Q: What is the target?

A: An N-acetyltransferase from Bacteroidota. The sequence may cover just one of its domains.

Q: We start from these sequences.

Target: MKEAFNDIPLRNNKADNRFEMTFENYVSFIEYDQAGDTVSLLHTEVDPALEGKGVGTALVEKVLTEIEKREGKLIPLCPFVVAYIKRHPEWERLIVA

Antibody Fv: VH: QVQLQESGPGLVAPSQSLSITCTVSGFSLTKFLVNWVRQPPGKGLEWLGMILPIGQTYYNSALKSRLSISKDNSKSQVFLKMNSLHTDDTARYYCARSVLLLYDYWGQGTTVTVSS VL: DIVLTQSPASLSASVGETVTITCRASGNIDDGVAWYQQKQGKSPQLLVYYNSDLEDGVPSRFSGSGSGTQYSLKINSLQPDDFGSYYCQHMYPRATFGGGTKLEIK

Structure prediction before any mutation:
């Protein structure tokens, strides 16, 4: 994650079941379902205006860090999250399986 | 070692229901996803649905109204039910384990023929 | 849902030849493609995942490539054991498969 994103807060929008990050007035998000301590990450959306700036990577890293902080478990169903974990296999420690 | 094995009825009449059991060994249903995939004779693969470790299910949208997937973790069994069968539902039915959106282990499949 | 279109539907080739099978997605899938081999009478087996990564035990003469909506599986120096059907998969929770490519001995 680029240092430019360190101070940007992750928001948990429980009404829409989305983890959200706002950068340069654009909202990017990961949709989820939750059952108990297990979070399924379903879909990631980065605004097209922000492509190539590392926002998606920052968003995934912040979400995985938050899940770990809550001692949660992960089911990664979003292709973007799966690709991130492929590049950063240390996060496999969160996966239910 | 990881194994999946399907058991089904073989022959079923149209308009009846199909029930197939997938018995797994070598892994826990509380930790891995199981999917159902079918293959009509001489044709390609069609994903039917999956059940998550936590019990949540997802289905092929075209078939959703006719499908039900459930499991019994203690018996290491996953169940597929399909209602209102048509002859087009004739296929080999597979269960397959997935992790990170990949199907790494498949059962041998069970053939179901829908015919009068 | 993303539709995957494989071509060709069938292909005849000789041992030792190099073949390429293509998979076209109806929208961008960002390298989220896997390839499976199915020998006659058998269940599918994973060959390639995330576009270009080989599953353990798969010979290096298999390779995947492509980006965006266009992906390919290449098989160098065909062996007798390579004949069968090949399927691409969109790596997605509600997965879709291509229509398949049957590779036959010439």
């Amino acid at each position: 994650m680029k240092e430019a994103f360190n101070d940007i807060p992750l928001r948990n929008n429980k009404a829409d079941n989305r983890f959200e990050m706002t950068f340069e007035n654009y909202v990017s998000f990961i949709e989820y379902d939750q059952a108990g301590d297990t979070v399924s990450l379903l879909h990631t959306e980065v605004d097209p205006a922000l492509e190539g700036k590392g926002v998606g990577t920052a968003l995934v890293e912040k979400v995985l860090t938050e899940i770990e902080k809550r001692e949660g478990k992960l089911i990664p169903l979003c292709p973007f999250v799966v690709a991130y974990i492929k590049r950063h296999p240390e996060w496999e420690r969160l996966i239910v399986a | 070692q990881v194994q999946l094995q399907e058991s089904g009825p073989g022959l079923v009449a149209p308009s009846q229901s199909l029930s197939i059991t997938c018995t797994v060994s070598g892994f826990s249903l509380t930790k891995f996803l199981v999917n159902w995939v079918r293959q009509p004779p001489g044709k390609g693969l069609e994903w039917l649905g999956m059940i998550l470790p936590i019990g949540q299910t997802y289905y092929n949208s075209a078939l959703k109204s006719r499908l039900s997937i459930s499991k019994d973790n203690s018996k290491s069994q996953v169940f597929l039910k399909m209602n209102s069968l048509h002859t087009d539902d004739t296929a080999r039915y597979y269960c397959a384990r997935s992790v990170l959106l990949l199907y790494d282990y498949w059962g041998q499949g069970t053939t179901v023929t829908v015919s009068s | 849902d993303i539709v995957l279109t494989q071509s060709p539907a069938s292909l005849s080739a000789s041992v030792g030849e190099t073949v390429t099978i293509t998979c076209r997605a109806s929208g961008n899938i960002d390298d989220g493609v896997a390839w499976y081999q199915q020998k006659q009478g058998k269940s599918p087996q994973l060959l390639v995942y995330y576009n270009s990564d080989l599953e353990d035990g798969v010979p290096s003469r298999f390779s995947g490539s492509g980006s965006g909506t266009q992906y390919s599986l290449k098989i160098n120096s065909l062996q007798p054991d390579d004949f069968g059907s090949y399927y691409c998969q969109h790596m997605y929770p509600r997965a879709t498969f291509g229509g398949g490519t049957k590779l036959e001995i010439k």

Where is the site?

A: It spans strand residues including D33, L42 and I75, a loop at L77 and C78, the helix carrying P79, V82 and K86, and the tail ending at A97. Target residues have no prefix; H: and L: mark the antibody's heavy and light chains, numbered sequentially. All structures and binding effects here are inferred by computation, not observed. Each trial is compared with the template, the best design so far.

Q: What about K to Q at position H:31 with M to K at H:50?

A: The lysine touches V96 and shares a backbone hydrogen bond with A97; the methionine contacts L77. Predicted binding is sharply reduced, and no reliable pose emerges. A charge beside hydrophobic L77 may be responsible, though neither mutation is tested alone.

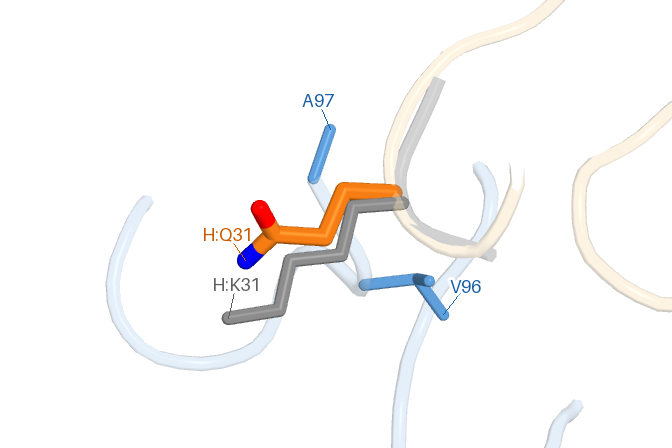
K to Q at H:31 near V96 and A97, overlaid on the template's pose, with the old side chain gray, the new orange and target residues blue. In every panel, a dashed line is a polar contact in that particular model; the text counts only contacts that most of the models share.

Q: And I to V at H:54 with P to Y at L:93?

A: The isoleucine lies against A35, T38 and I75, the proline against L77. Predicted binding is improved, making this the template. Valine keeps A35 and T38, while H:L33 picks up I75. Tyrosine reaches both L42 and L77, plausibly covering more hydrophobic surface.

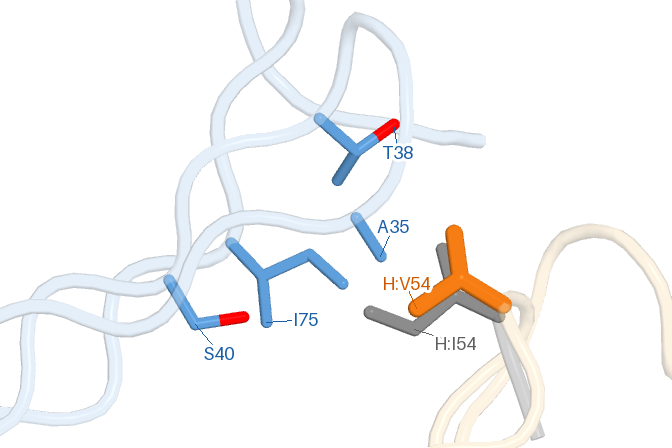
I to V at H:54, with A35, T38, S40 and I75.

Q: L to V at H:100 with Y to E at L:93?

A: The leucine contacts P76 and V82, the tyrosine L42 and L77. Computed binding goes down steeply, leaving no dependable pose. Valine may fall short, and glutamate probably suits those target leucines poorly.

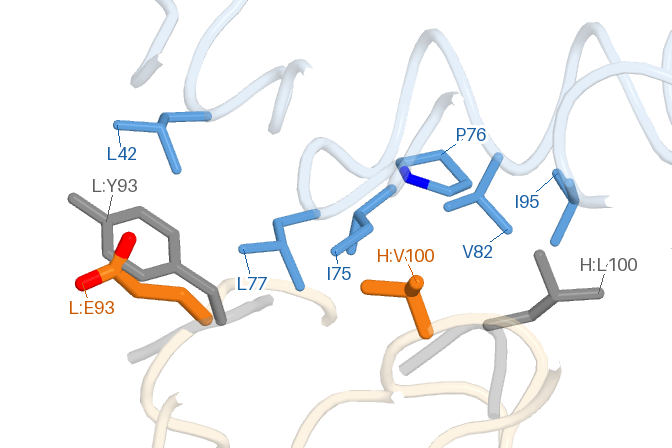
L to V at H:100 and Y to E at L:93, with L42, P76, L77 and V82.

Q: What follows from Y to N at H:58 and D to Y at L:53?

A: The tyrosine hydrogen-bonds to D33 and touches L42; the aspartate forms a salt bridge with K86. The pair is predicted to be very damaging. The pose is uncertain, but asparagine likely lacks tyrosine's reach, and the salt bridge cannot form.

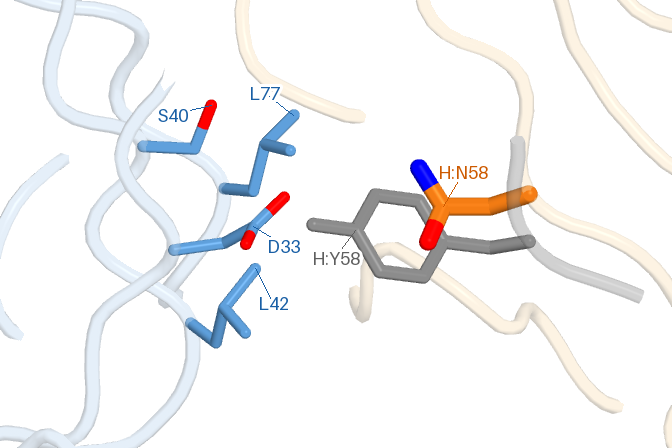
Y to N at H:58, with D33, S40, L42 and L77.

Q: Y to S at H:58 with L to R at H:101?

A: Besides that tyrosine's hold on D33 and L42, this replaces a leucine nestled against L77, C78, P79 and V82. It is expected to hurt badly, and no convincing pose results. Arginine would presumably bring charge into a nonpolar patch.

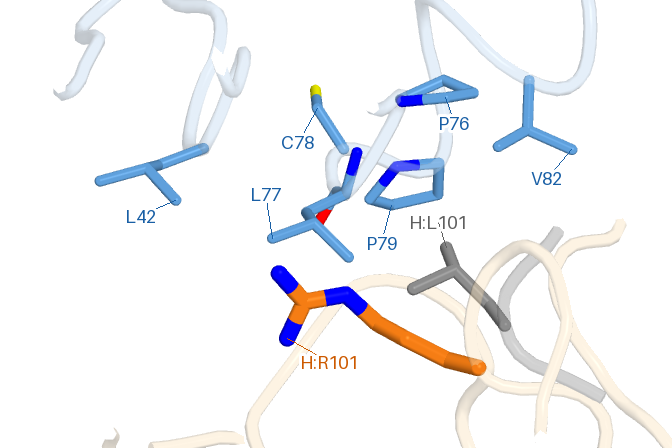
L to R at H:101, overlaid on the template's pose, near L77, C78, P79 and V82.

Q: How about L to P at H:101 with Y to F at L:50?

A: The leucine occupies that same patch, and the tyrosine meets A83 and K86. Predicted binding is greatly reduced. Proline retains only L77, phenylalanine shifts to P79 and V82, and L:D30 ends up near the like-charged E51. Shortening the leucine may unsettle the whole fit.

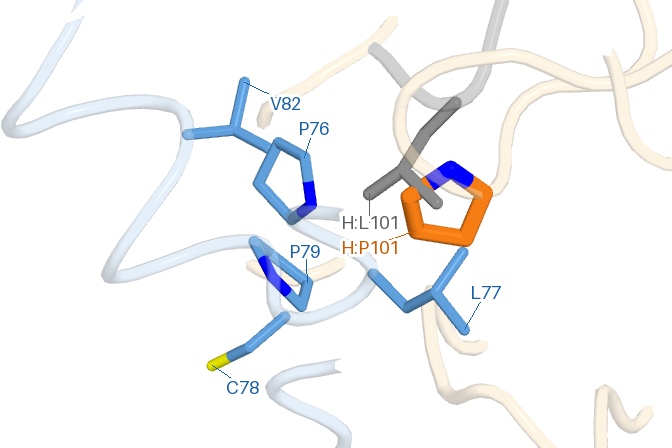
L to P at H:101, with L77, C78, P79 and V82.

Q: And L to P at H:101 with Y to F at L:93?

A: Both original residues touch L77, among other neighbors. Computed binding goes far down, with no trustworthy pose. Proline, shared with the previous trial, is the likelier cause, since phenylalanine removes only a hydroxyl.

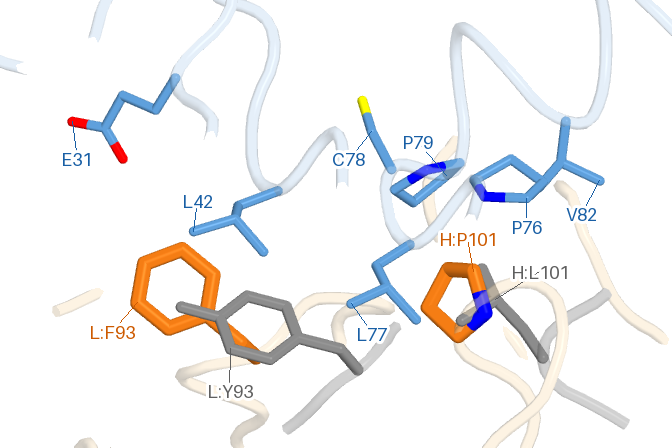
L to P at H:101 and Y to F at L:93, around L42, L77 and V82.

Q: L to I at H:102 with D to Y at L:30?

A: Neither original residue has a lasting target contact. Predicted binding is greatly improved, and this becomes the template. Isoleucine still makes none, but tyrosine settles against F80, and L:Y92 gains C78. Aromatic packing could explain the gain, although an indirect contribution from isoleucine remains possible.

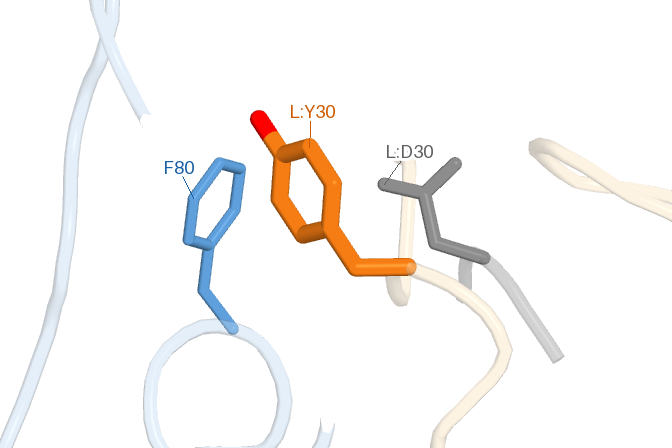
D to Y at L:30, beside F80.

Q: What of Y to F at L:30 with Y to D at L:50?

A: The first tyrosine touches F80, the second V82 and K86. Together these are predicted to be highly damaging. Phenylalanine loses F80, so a ring alone does not guarantee that contact. Aspartate forms a salt bridge with K86 but gives up V82, perhaps a poor exchange.

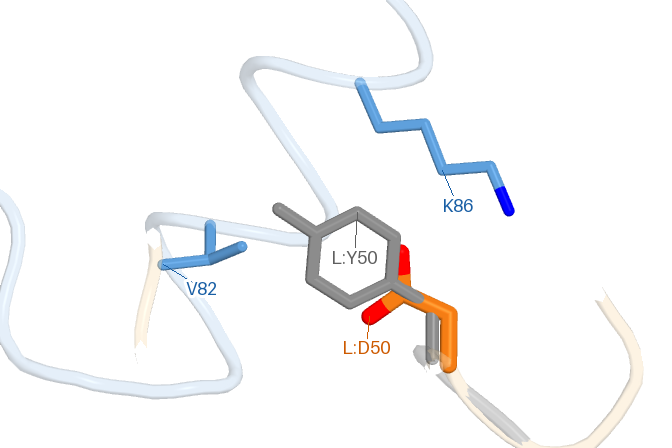
Y to D at L:50, with V82 and K86.

Q: Y to R at both L:92 and L:93?

A: L:Y92 hydrogen-bonds to H43 and touches C78; L:Y93 contacts L42 and L77, with a backbone hydrogen bond to the latter. Predicted binding is reduced. L:R93 preserves those interactions, whereas L:R92 trades its partners for P79, suggesting that the H43 bond matters.

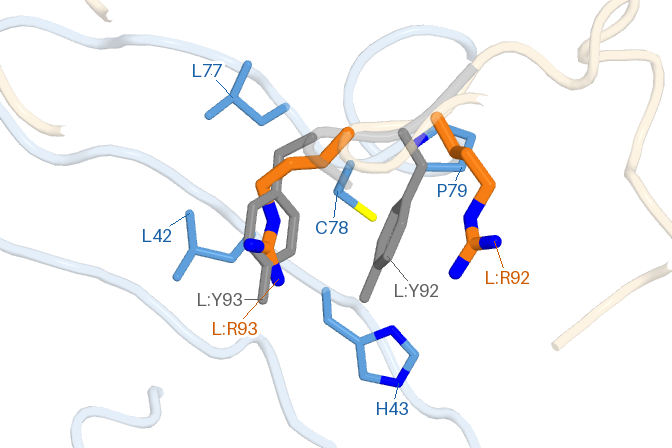
Y to R at L:92 and L:93, with L42, H43, L77, C78 and P79.

Q: L to G at H:101 with D to E at L:53?

A: The leucine contacts L77, C78 and V82, and the aspartate pairs with K86. This is expected to hurt severely. Glutamate keeps the salt bridge while glycine holds nothing, which points to the missing leucine.

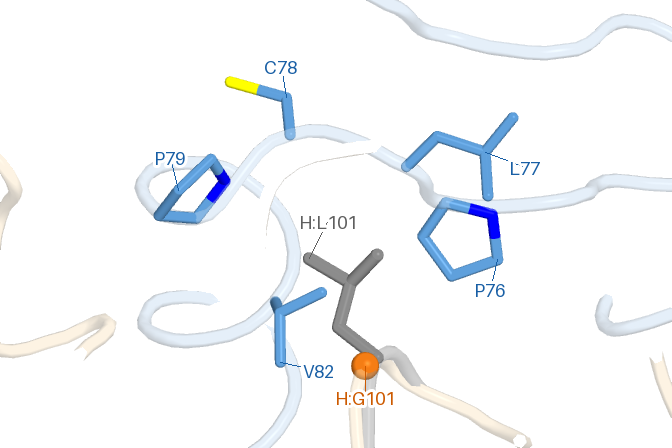
L to G at H:101, with L77, C78, P79 and V82.

Q: How does Y to P at H:58 fare with I to P at L:29?

A: The tyrosine engages D33 and L42; the isoleucine only grazes P79. Computed binding goes down. L:P29 still grazes P79, but H:P58 loses contact, so the absent ring and hydroxyl probably count.

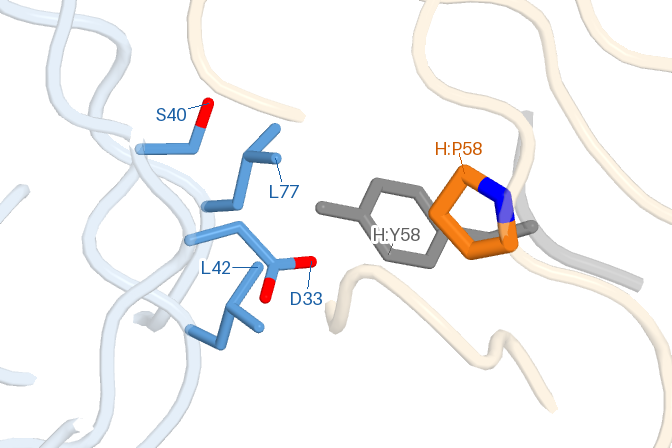
Y to P at H:58, with D33, S40, L42 and L77.

Q: L to H at H:100 with G to L at L:32?

A: The leucine rests on P76, and the glycine brushes P79. Predicted binding is heavily reduced. Histidine moves to I95, the new leucine presses against P79, and L:Y92 loses H43 and C78. The added bulk may displace neighboring loops.

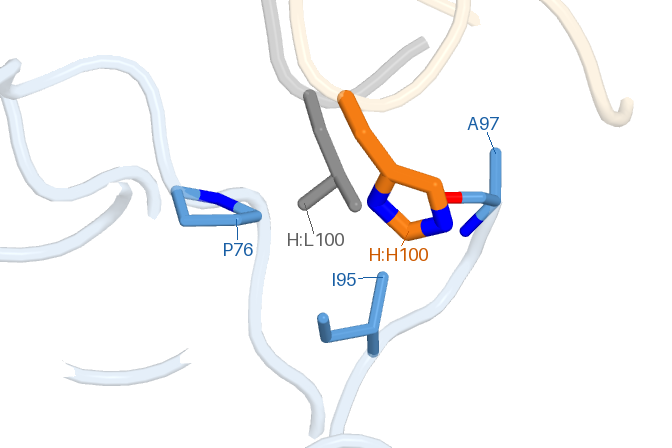
L to H at H:100, with P76, I95 and A97.

Q: And Y to Q at L:30 with M to F at L:91?

A: The tyrosine contacts F80, while the methionine skims P79. The combination is expected to hurt. Phenylalanine gains a firmer contact with P79, but glutamine scarcely reaches P79 or F80, possibly outweighing it.

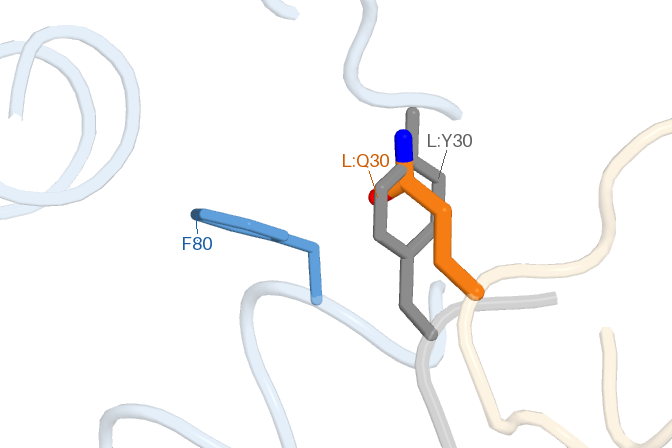
Y to Q at L:30, beside F80.

Q: I to L at L:29 with Y to L at L:50?

A: The isoleucine grazes P79, and the tyrosine contacts V82 and K86. These are predicted to be advantageous and enter the template. L:L29 remains marginal, while L:L50 adds A83 and H:L100 regains V82. A compact hydrophobic side chain seems to suit this helix, even though L:D53 loses its salt bridge.

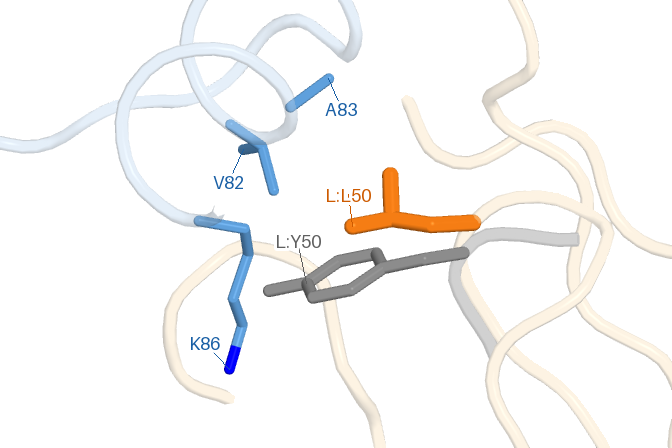
Y to L at L:50, with V82, A83 and K86.

Q: Which design is best overall?

A: That last template, with a confidently modelled interface and predicted binding much improved over the start. It carries H:V54, H:I102, L:L29, L:Y30, L:L50 and L:Y93.

Final sequence: VH: QVQLQESGPGLVAPSQSLSITCTVSGFSLTKFLVNWVRQPPGKGLEWLGMILPVGQTYYNSALKSRLSISKDNSKSQVFLKMNSLHTDDTARYYCARSVLLIYDYWGQGTTVTVSS VL: DIVLTQSPASLSASVGETVTITCRASGNLYDGVAWYQQKQGKSPQLLVYLNSDLEDGVPSRFSGSGSGTQYSLKINSLQPDDFGSYYCQHMYYRATFGGGTKLEIK

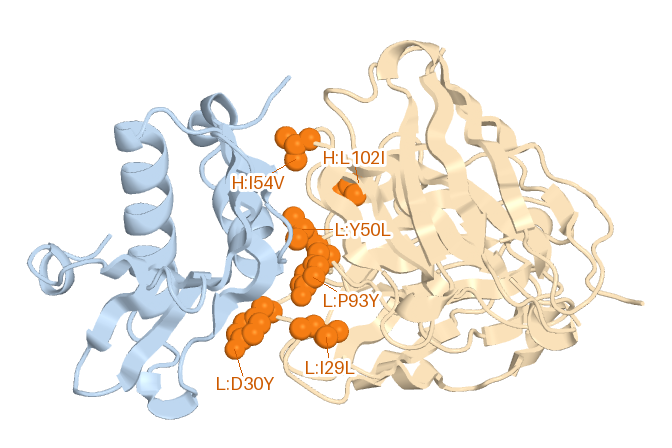
The final complex, target pale blue and binder pale orange, with side chains that differ from the start as orange spheres.

Q: What does this target want from a binder?

A: The predictions favor hydrophobic coverage from P76 to A83, through leucines at H:100, H:101 and L:50, with H:M50, H:L52 and H:P53 against I75 or L77 and H:V54 against A35 and T38. They favor tyrosines at H:58 for D33 and L42, L:92 for H43, and L:93 for L42 and L77. Tyrosine is also preferred at L:30, though its F80 contact is not evident in the final model.

They disfavor shrinking H:58 or H:101, putting charge against the hydrophobic patch, and sacrificing packing for a salt bridge to K86. Because mutations come in pairs, each individual preference remains an inference.